A nanobody against a Micromonosporaceae STAS domain

The surface covered by this nanobody lay near the start of the target's chain, where a strand and its flanking loops ran beside a helix. It mixed hydrophobic side chains with acidic ones and offered exposed backbone for hydrogen bonding. The target was a STAS domain-containing protein from Micromonosporaceae. All the structures and binding changes described here were a computational model's predictions, not experimental observations.

The target sequence was: MRTRDDGTIVLQPHGEVGLDAAVELRQTLVHLVRRVRPCRLVVDLAEVTSLDDINAGTLVAIVPVADEHGVAVFLDNSPAGVADLLCACGVPQQRLRPLPA

The starting nanobody was: EVQLVESGGGLVQAGDSLRLSCTASGRNFITATFAWFRQAPGKEREFVSVIRMILGRTDYADSVRGRFSISADSAKNTVYLQMNSLKPEDTAVYYCAVRSTWTPRLSPSESRYDHWGQGTQVTVSS

The two are predicted to dock like this:
């Protein structure tokens, strides 16, 4: 994966991503996908300690929206519980890249 | 690598205005959060204001709310602190800080910020 000067933007949520974050997360992702439109958007989940169902749904739903705008979205480094939730919500496995070691 | 350069400090009189700038370099900062902190002589460093670069969400310490305004120019990777109605109590070294991670809430805690500038002195005389 190329994540430096190759047109990749990284969004790295930290900590609890609960219901109080739902509007801000959705607006942030939509802005990145529709207005900024990088070639690649990586959502790096390595430091997420919890993710509620609404925000998980937002992360899954942004993938096809991003494809429509030419933005490849990847959900990287999900901790096991978060990864299970994203899979259950229907994320394409190709977009869910594993947490190293 | 990531560098933050503050400017705009100086000596002013109570009631005056001053605008600080913080220019960041070394990467793309569109998803970053920037904050201003300040440290007066003999006191602990305290939170002043924060801005998330994307969508421009802001927050302020109670002591400056209504007098200070934080803003950003993402094309220039620059964050500003407009300080109006300055008081001698605002005298401090002002520091710019950045964190690359995204949080639902904007944090006033200095431990959350990865990189810091050198600081710029603001002195408000009566």
């Amino acid at each position: 994966m190329r994540t430096r000067d190759d047109g990749t933007i990284v969004l790295q949520p930290h900590g609890e991503v609960g219901l109080d974050a739902a509007v801000e997360l959705r607006q942030t992702l939509v802005h990145l996908v529709r207005r900024v439109r990088p070639c690649r958007l990586v959502v790096d989940l390595a430091e997420v300690t919890s993710l509620d169902d609404i925000n998980a749904g937002t992360l899954v739903a942004i993938v096809p929206v991003a494809d429509e705008h030419g933005v490849a979205v990847f959900l990287d480094n999900s901790p096991a519980g978060v990864a299970d939730l994203l899979c259950a919500c229907g994320v394409p496995q190709q977009r869910l890249r594993p947490l190293p070691a | 690598e990531v560098q933050l350069v503050e400017s705009g400090g100086g000596l002013v009189q109570a009631g005056d205005s001053l605008r600080l700038s913080c220019t960041a370099s070394g990467r793309n900062f569109i998803t970053a959060t920037f904050a201003w902190f300040r440290q007066a002589p003999g006191k602990e460093r305290e939170f002043v204001s924060v801005i998330r670069m994307i969508l421009g969400r802001t927050d302020y310490a109670d002591s400056v709310r209504g007098r200070f305004s934080i803003s950003a120019d993402s094309a220039k990777n620059t964050v500003y602190l407009q300080m109006n109605s300055l008081k001698p109590e605002d005298t401090a070294v002002y520091y710019c800080a950045v964190r690359s991670t995204w949080t639902p809430r904007l944090s006033p805690s200095e431990s959350r910020y990865d990189h810091w500038g050198q600081g710029t002195q603001v002195t408000v005389s009566s």

Numbering ran sequentially along each chain, without an antibody scheme. At the outset, the binder's CDR1 lay along the target strand, CDR2 met the helix, and CDR3 reached both the helix and the loop after the strand. Each variant was made from the best design so far, the incumbent, and compared with it.

The first variant combined T31W, R52K and S100Q. In CDR1, T31 had hydrogen-bonded to the backbone of target V10 and rested against L11 and L32. In CDR2, R52 had formed a salt bridge with target E24, while S100 in CDR3 had no lasting contact. The variant scored far below the incumbent, with no reliable binding pose. Tryptophan may have crowded the strand, or lysine may have held E24 less well, but the edits could not be judged separately.

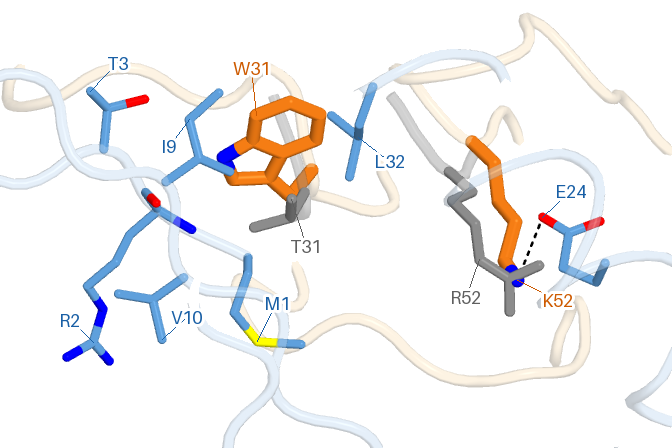
T31W and R52K near target I9, V10, E24 and L32, with old side chains gray, new ones orange and target residues blue. Each close-up shows one of several predicted models, with close polar atoms joined by dashes; the text goes by what most predictions agree on, which may be fewer bonds.

Next came A32R, at a CDR1 alanine with no steady target contact. It was predicted to boost binding and entered the incumbent. The arginine only grazed target M1, but its neighbours shifted. Binder T31 gained a hydrogen bond to target T3 and contact with I9, and binder I54 reached M1, while packing against target L11, E24 and T28 was partly lost. The benefit probably came from this resettling toward the target's N-terminus.

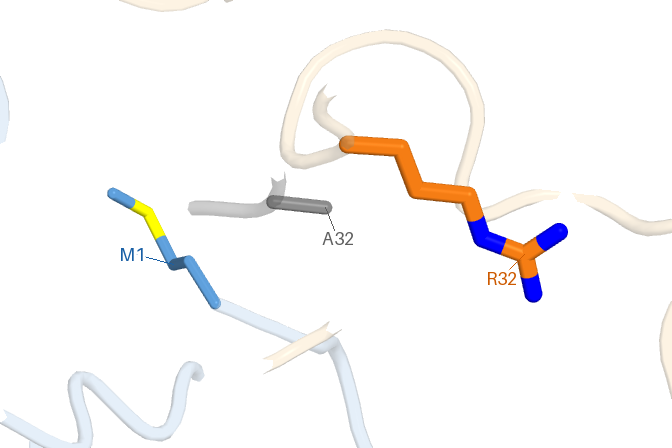
A32R beside target M1.

I54V shortened a CDR2 side chain that had nestled against target M1 and the helix residues H31 and L32. The edit was predicted to be strongly deleterious, and no dependable pose emerged. In this particular background, the extra carbon of isoleucine may have been needed to span those residues.

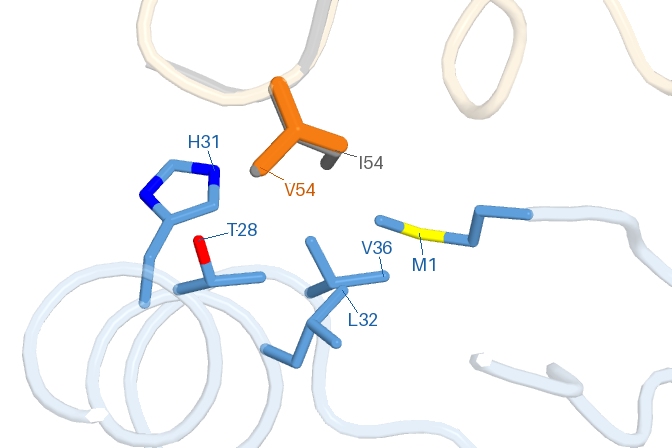
I54V among target M1, T28, H31 and L32.

I54L, L55G and P104L then came together. I54 had touched target M1, H31 and L32, L55 had lain over Q27 and H31, and P104 in CDR3 had rested on A21. This variant underperformed badly in silico and could not be placed with confidence. Glycine removed a packing side chain, and replacing proline may have loosened CDR3, though no single edit could be blamed.

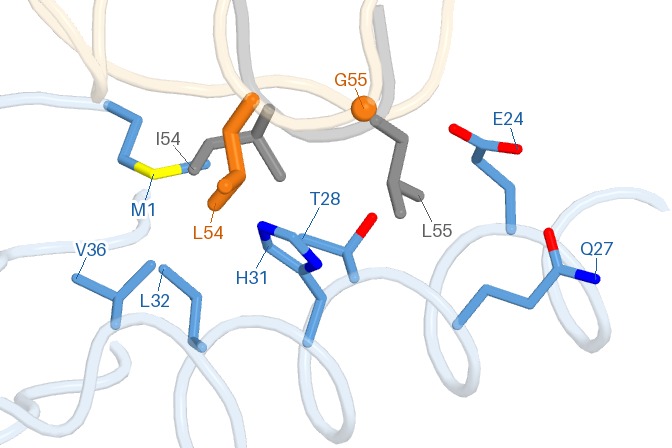
I54L and L55G laid onto the earlier design's pose, near target Q27, T28, H31 and L32.

Another variant carried T31S, L55G and T103A. T31 had contacted target M1 and I9 and hydrogen-bonded to T3, L55 had covered Q27 and H31, and T103 in CDR3 had brushed H14. Predicted binding diminished sharply, leaving no trustworthy pose. Each edit trimmed a side chain, so the combined loss of contact surface was a plausible cause.

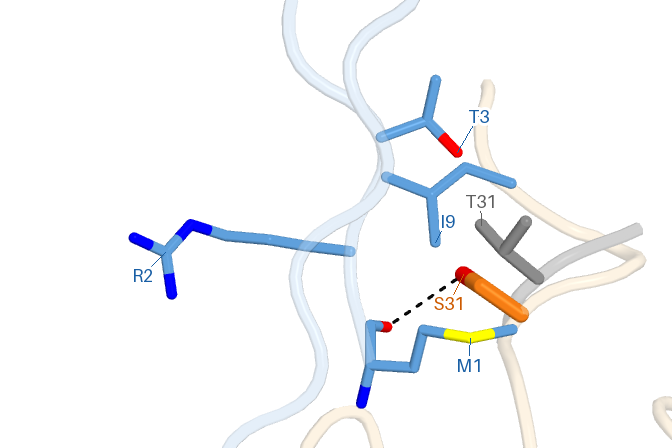
T31S near target M1, R2, T3 and I9.

S100L altered a CDR3 serine whose backbone now hydrogen-bonded to the backbone of target M1. It scored far below the incumbent, and the complex became uncertain. Leucine could in principle have made the same backbone bond, so the contacts did not explain the result.

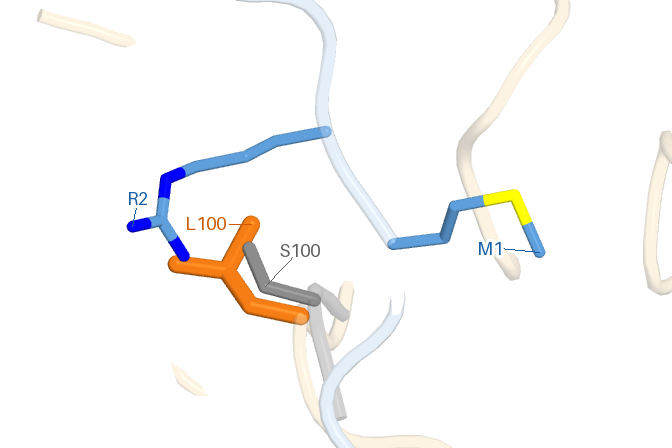
S100L near target M1 and R2.

M53V replaced a CDR2 methionine that had no steady contact with the target. The prediction was strongly deleterious, without a credible pose. Any effect was presumably indirect, perhaps through the shape of the loop in this background.

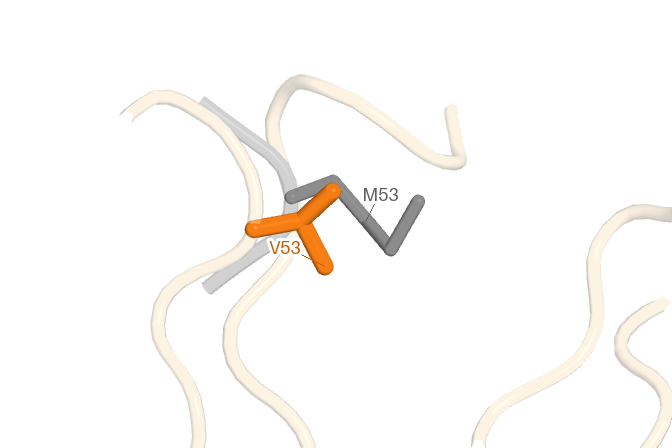
M53V, with no target residue close enough to be drawn.

P108R changed a CDR3 proline that likewise stood clear of the target. The variant underperformed by a wide margin in silico, and its placement was unresolved. Proline restricts the backbone and may have helped organize the long loop, although the contacts offered no explanation.

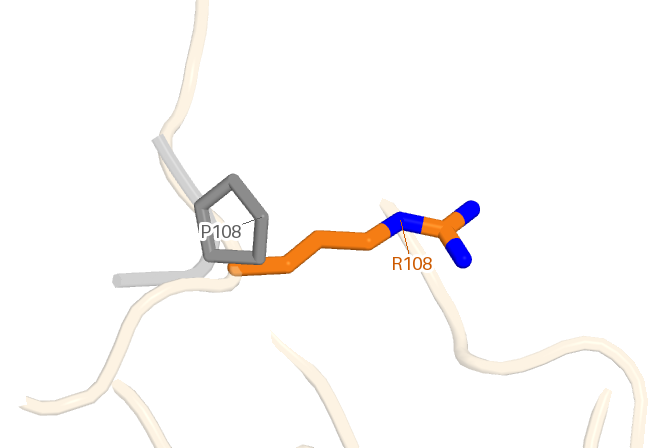
P108R, with no target residue near enough to be shown.

R27H, S100K and R112L followed as a group. In CDR1, R27 had leaned on target D5 and hydrogen-bonded to its backbone. S100 had made its backbone bond with target M1, and R112 in CDR3 had touched and hydrogen-bonded to target H14. The combination outperformed the incumbent in silico and replaced it. H27 hydrogen-bonded to target D5, K100 kept the bond to M1, and L112 still lay against H14 without the hydrogen bond. Such similar contacts gave no clear reason for the gain, and no edit could be credited alone.

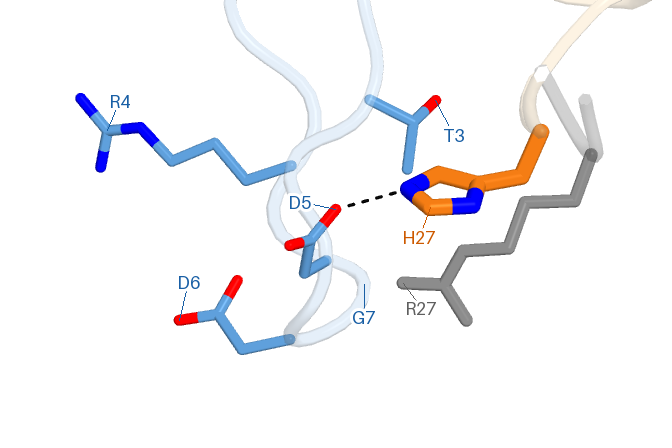
R27H beside the target loop containing R4, D5 and D6.

The next variant brought together H27R, M53V and I54V. H27 had touched and hydrogen-bonded to target D5, M53 had no regular partner, and I54 had contacted target M1, H31 and L32. The set was predicted to be beneficial, and all its edits were carried forward. The restored R27 formed a salt bridge with target D5. V53 stayed out of contact, while V54 sat against target T28 and L32 and hydrogen-bonded through its backbone to H31.

CDR1 moved too. Binder N28 gained packing and a hydrogen bond at the backbone of target V10, and binder I30 met I9, as CDR1 contacts with target M1, R2 and T3 fell away. Each valine edit had been strongly deleterious alone in the earlier incumbent. Their value therefore seemed to depend on each other or on the surrounding sequence, perhaps through this shift toward the strand and helix.

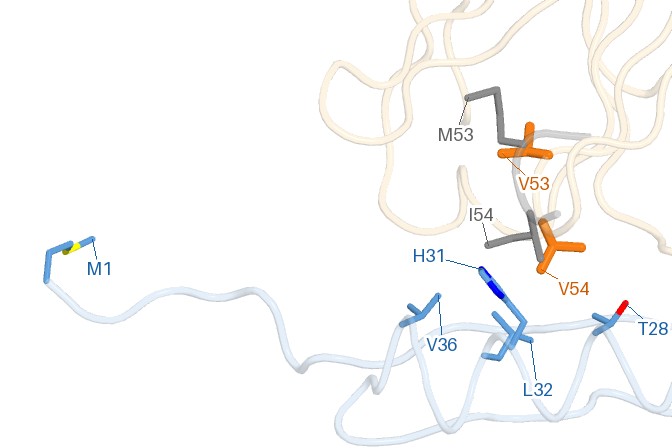
I54V and M53V, with target M1, T28, H31 and L32 drawn.

L55N put a polar amide in place of the CDR2 leucine covering target Q27, T28 and H31. It was predicted to diminish binding greatly, and no convincing pose remained. Those helix residues are polar, but their carbon atoms and the histidine ring apparently made a surface better suited to leucine.

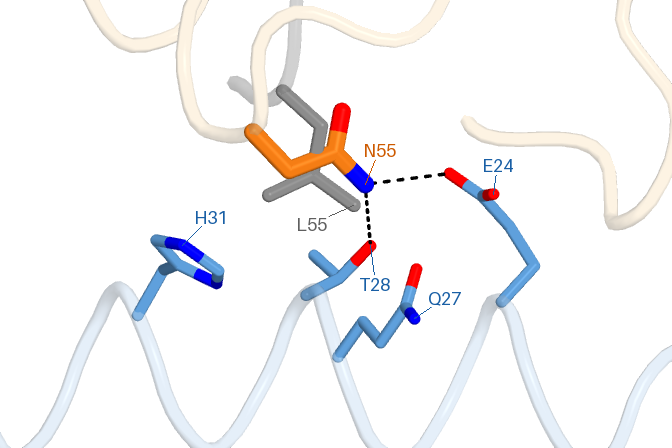
L55N near target E24, Q27, T28 and H31.

K100L changed a CDR3 lysine that by now only skimmed target Q12. The variant scored above the incumbent and took its place. Leucine touched Q12 just as lightly, so the contacts did not account for the gain. The same residue had been strongly deleterious before positions 53, 54 and 112 changed, which suggested that its effect depended on how the loops were seated.

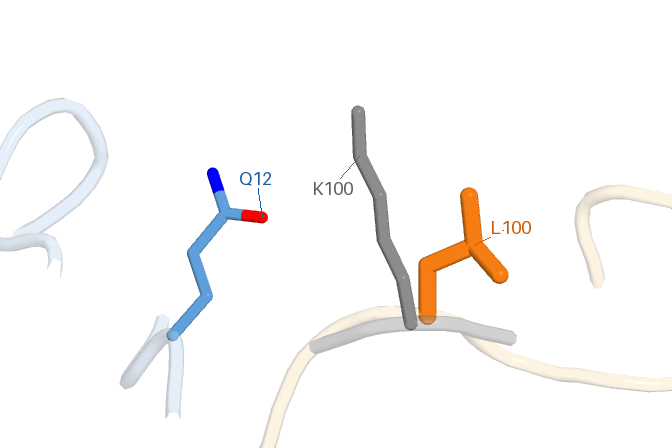
K100L beside target Q12.

T101V exchanged a hydroxyl for a methyl group at a CDR3 position resting on target Q12 and H14. The edit was predicted to be neutral, and threonine stayed. Valine kept both contacts, although binder R27 lost a hydrogen bond to the backbone of target R4. The branched shape probably mattered more here than the hydroxyl.

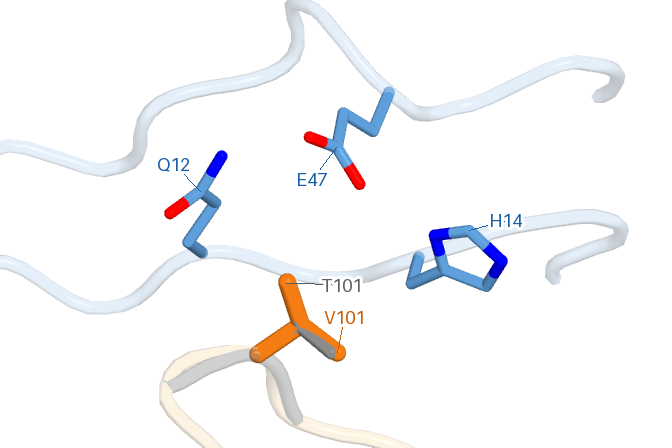
T101V near target Q12, H14 and E47.

I30R, R99Y and T101N were then tried jointly. I30 in CDR1 had fitted against target I9 and L32, R99 in CDR3 had grazed H14, and T101 had lain on Q12 and H14. The variant fell far below the incumbent in predicted binding and had no secure pose. Placing a charge against a hydrophobic patch made I30R a reasonable suspect, but it was never tested alone.

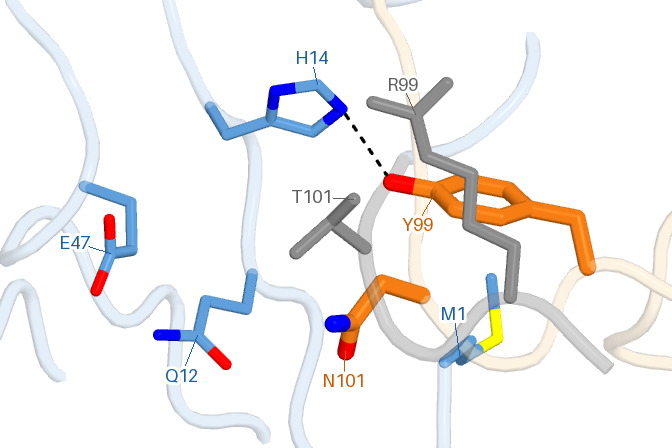
T101N and R99Y near target Q12, H14 and E47.

W102Y replaced the CDR3 tryptophan lodged among target L11, P13, E24 and L25, whose backbone paired with that of Q12 and H14. It was predicted to be severely deleterious, with no well-defined complex. Tyrosine remained aromatic, but its smaller ring and polar tip probably suited this space between strand and helix poorly.

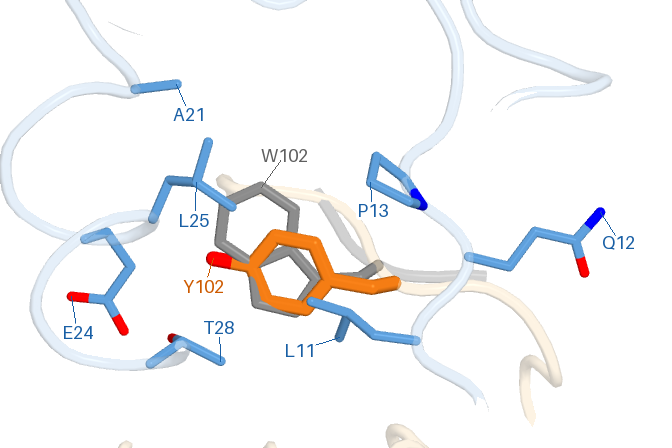
W102Y laid onto the earlier design's pose, among target L11, P13, E24 and L25.

L100V shortened the CDR3 leucine that lightly touched target Q12. It scored level with the incumbent, which was retained. Valine made the same faint contact, and binder R27 again lost its bond to the backbone of target R4. At this stage, the position seemed to accept either aliphatic shape.

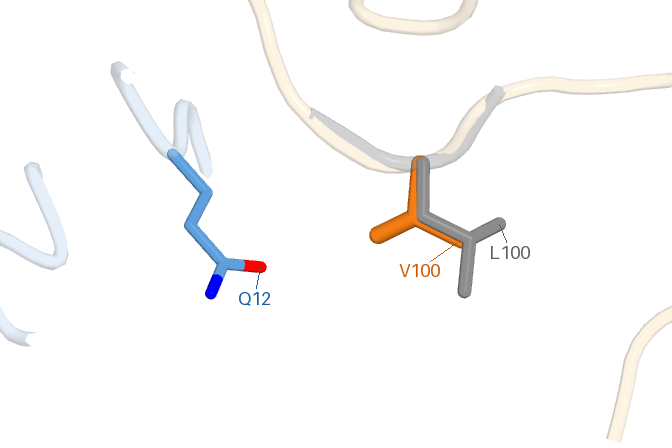
L100V beside target Q12.

L55G, T101K and P108R formed another combination. L55 had covered target Q27, T28 and H31, T101 had contacted Q12 and H14, and P108 had no steady partner. The variant underperformed in silico and was set aside. K101 kept the old contacts and added a salt bridge to target E47, and binder W102 gained packing and a hydrogen bond with target T28. However, G55 scarcely reached target H31, binder R57 lost its hydrogen bond to Q27, and R108 remained out of contact. The weakened hold on the helix may have outweighed the gains, though the proline edit could also have contributed.

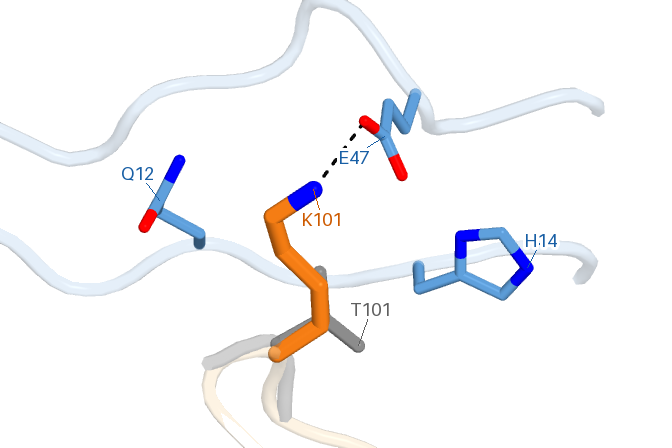
T101K near target Q12, H14 and E47.

W102V put a small branched residue in place of the tryptophan that filled the space among target L11, P13, E24 and L25 and made backbone bonds to Q12 and H14. A large drop in binding was predicted, and no reliable pose was found. As with tyrosine, the likely problem was that a smaller side chain could not fill the site.

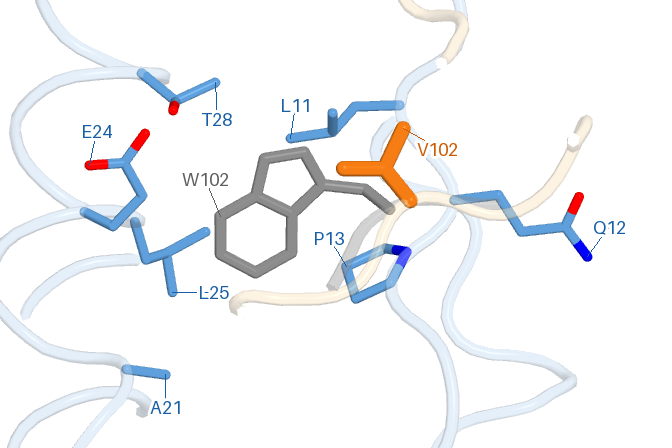
W102V laid onto the earlier design's pose, among target L11, P13, E24 and L25.

The best design overall was the incumbent established by K100L. Relative to the start it carried A32R, M53V, I54V, S100L and R112L. It scored far above the starting nanobody, and its interface was predicted with confidence.

Its sequence was: EVQLVESGGGLVQAGDSLRLSCTASGRNFITRTFAWFRQAPGKEREFVSVIRVVLGRTDYADSVRGRFSISADSAKNTVYLQMNSLKPEDTAVYYCAVRLTWTPRLSPSESLYDHWGQGTQVTVSS

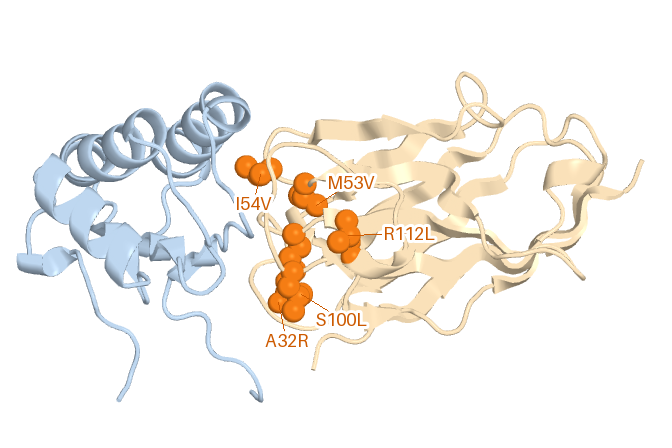
The whole final complex, with the target pale blue, the binder pale orange and the side chains that differ from the start as orange spheres.

So what did this target want from a binder? The predictions favored tryptophan at binder position 102, set between strand and helix with its backbone paired to target Q12 and H14. They also favored hydrophobic cover for the helix, with L55 over target Q27, T28 and H31, and a branched aliphatic residue at 54, valine in the final setting. Along the target strand, binder N28 and T31 hydrogen-bonded to the backbone of V10, while I30 met I9 and L32. Binder P104 rested on target A21, and either threonine or valine served at 101.

Arginines met the acidic rim, with binder R52 and R57 at target E24, R105 at D20, and R27 at D6 in the final model, though none of these salt bridges was tested in isolation. The predictions argued against shrinking W102 or making L55 polar, and every variant with glycine at 55 or arginine at 108 scored below its incumbent. At positions 53, 54 and 100, they favored judging a side chain in its current surroundings, because residues that were deleterious in one background belonged to the best design in another.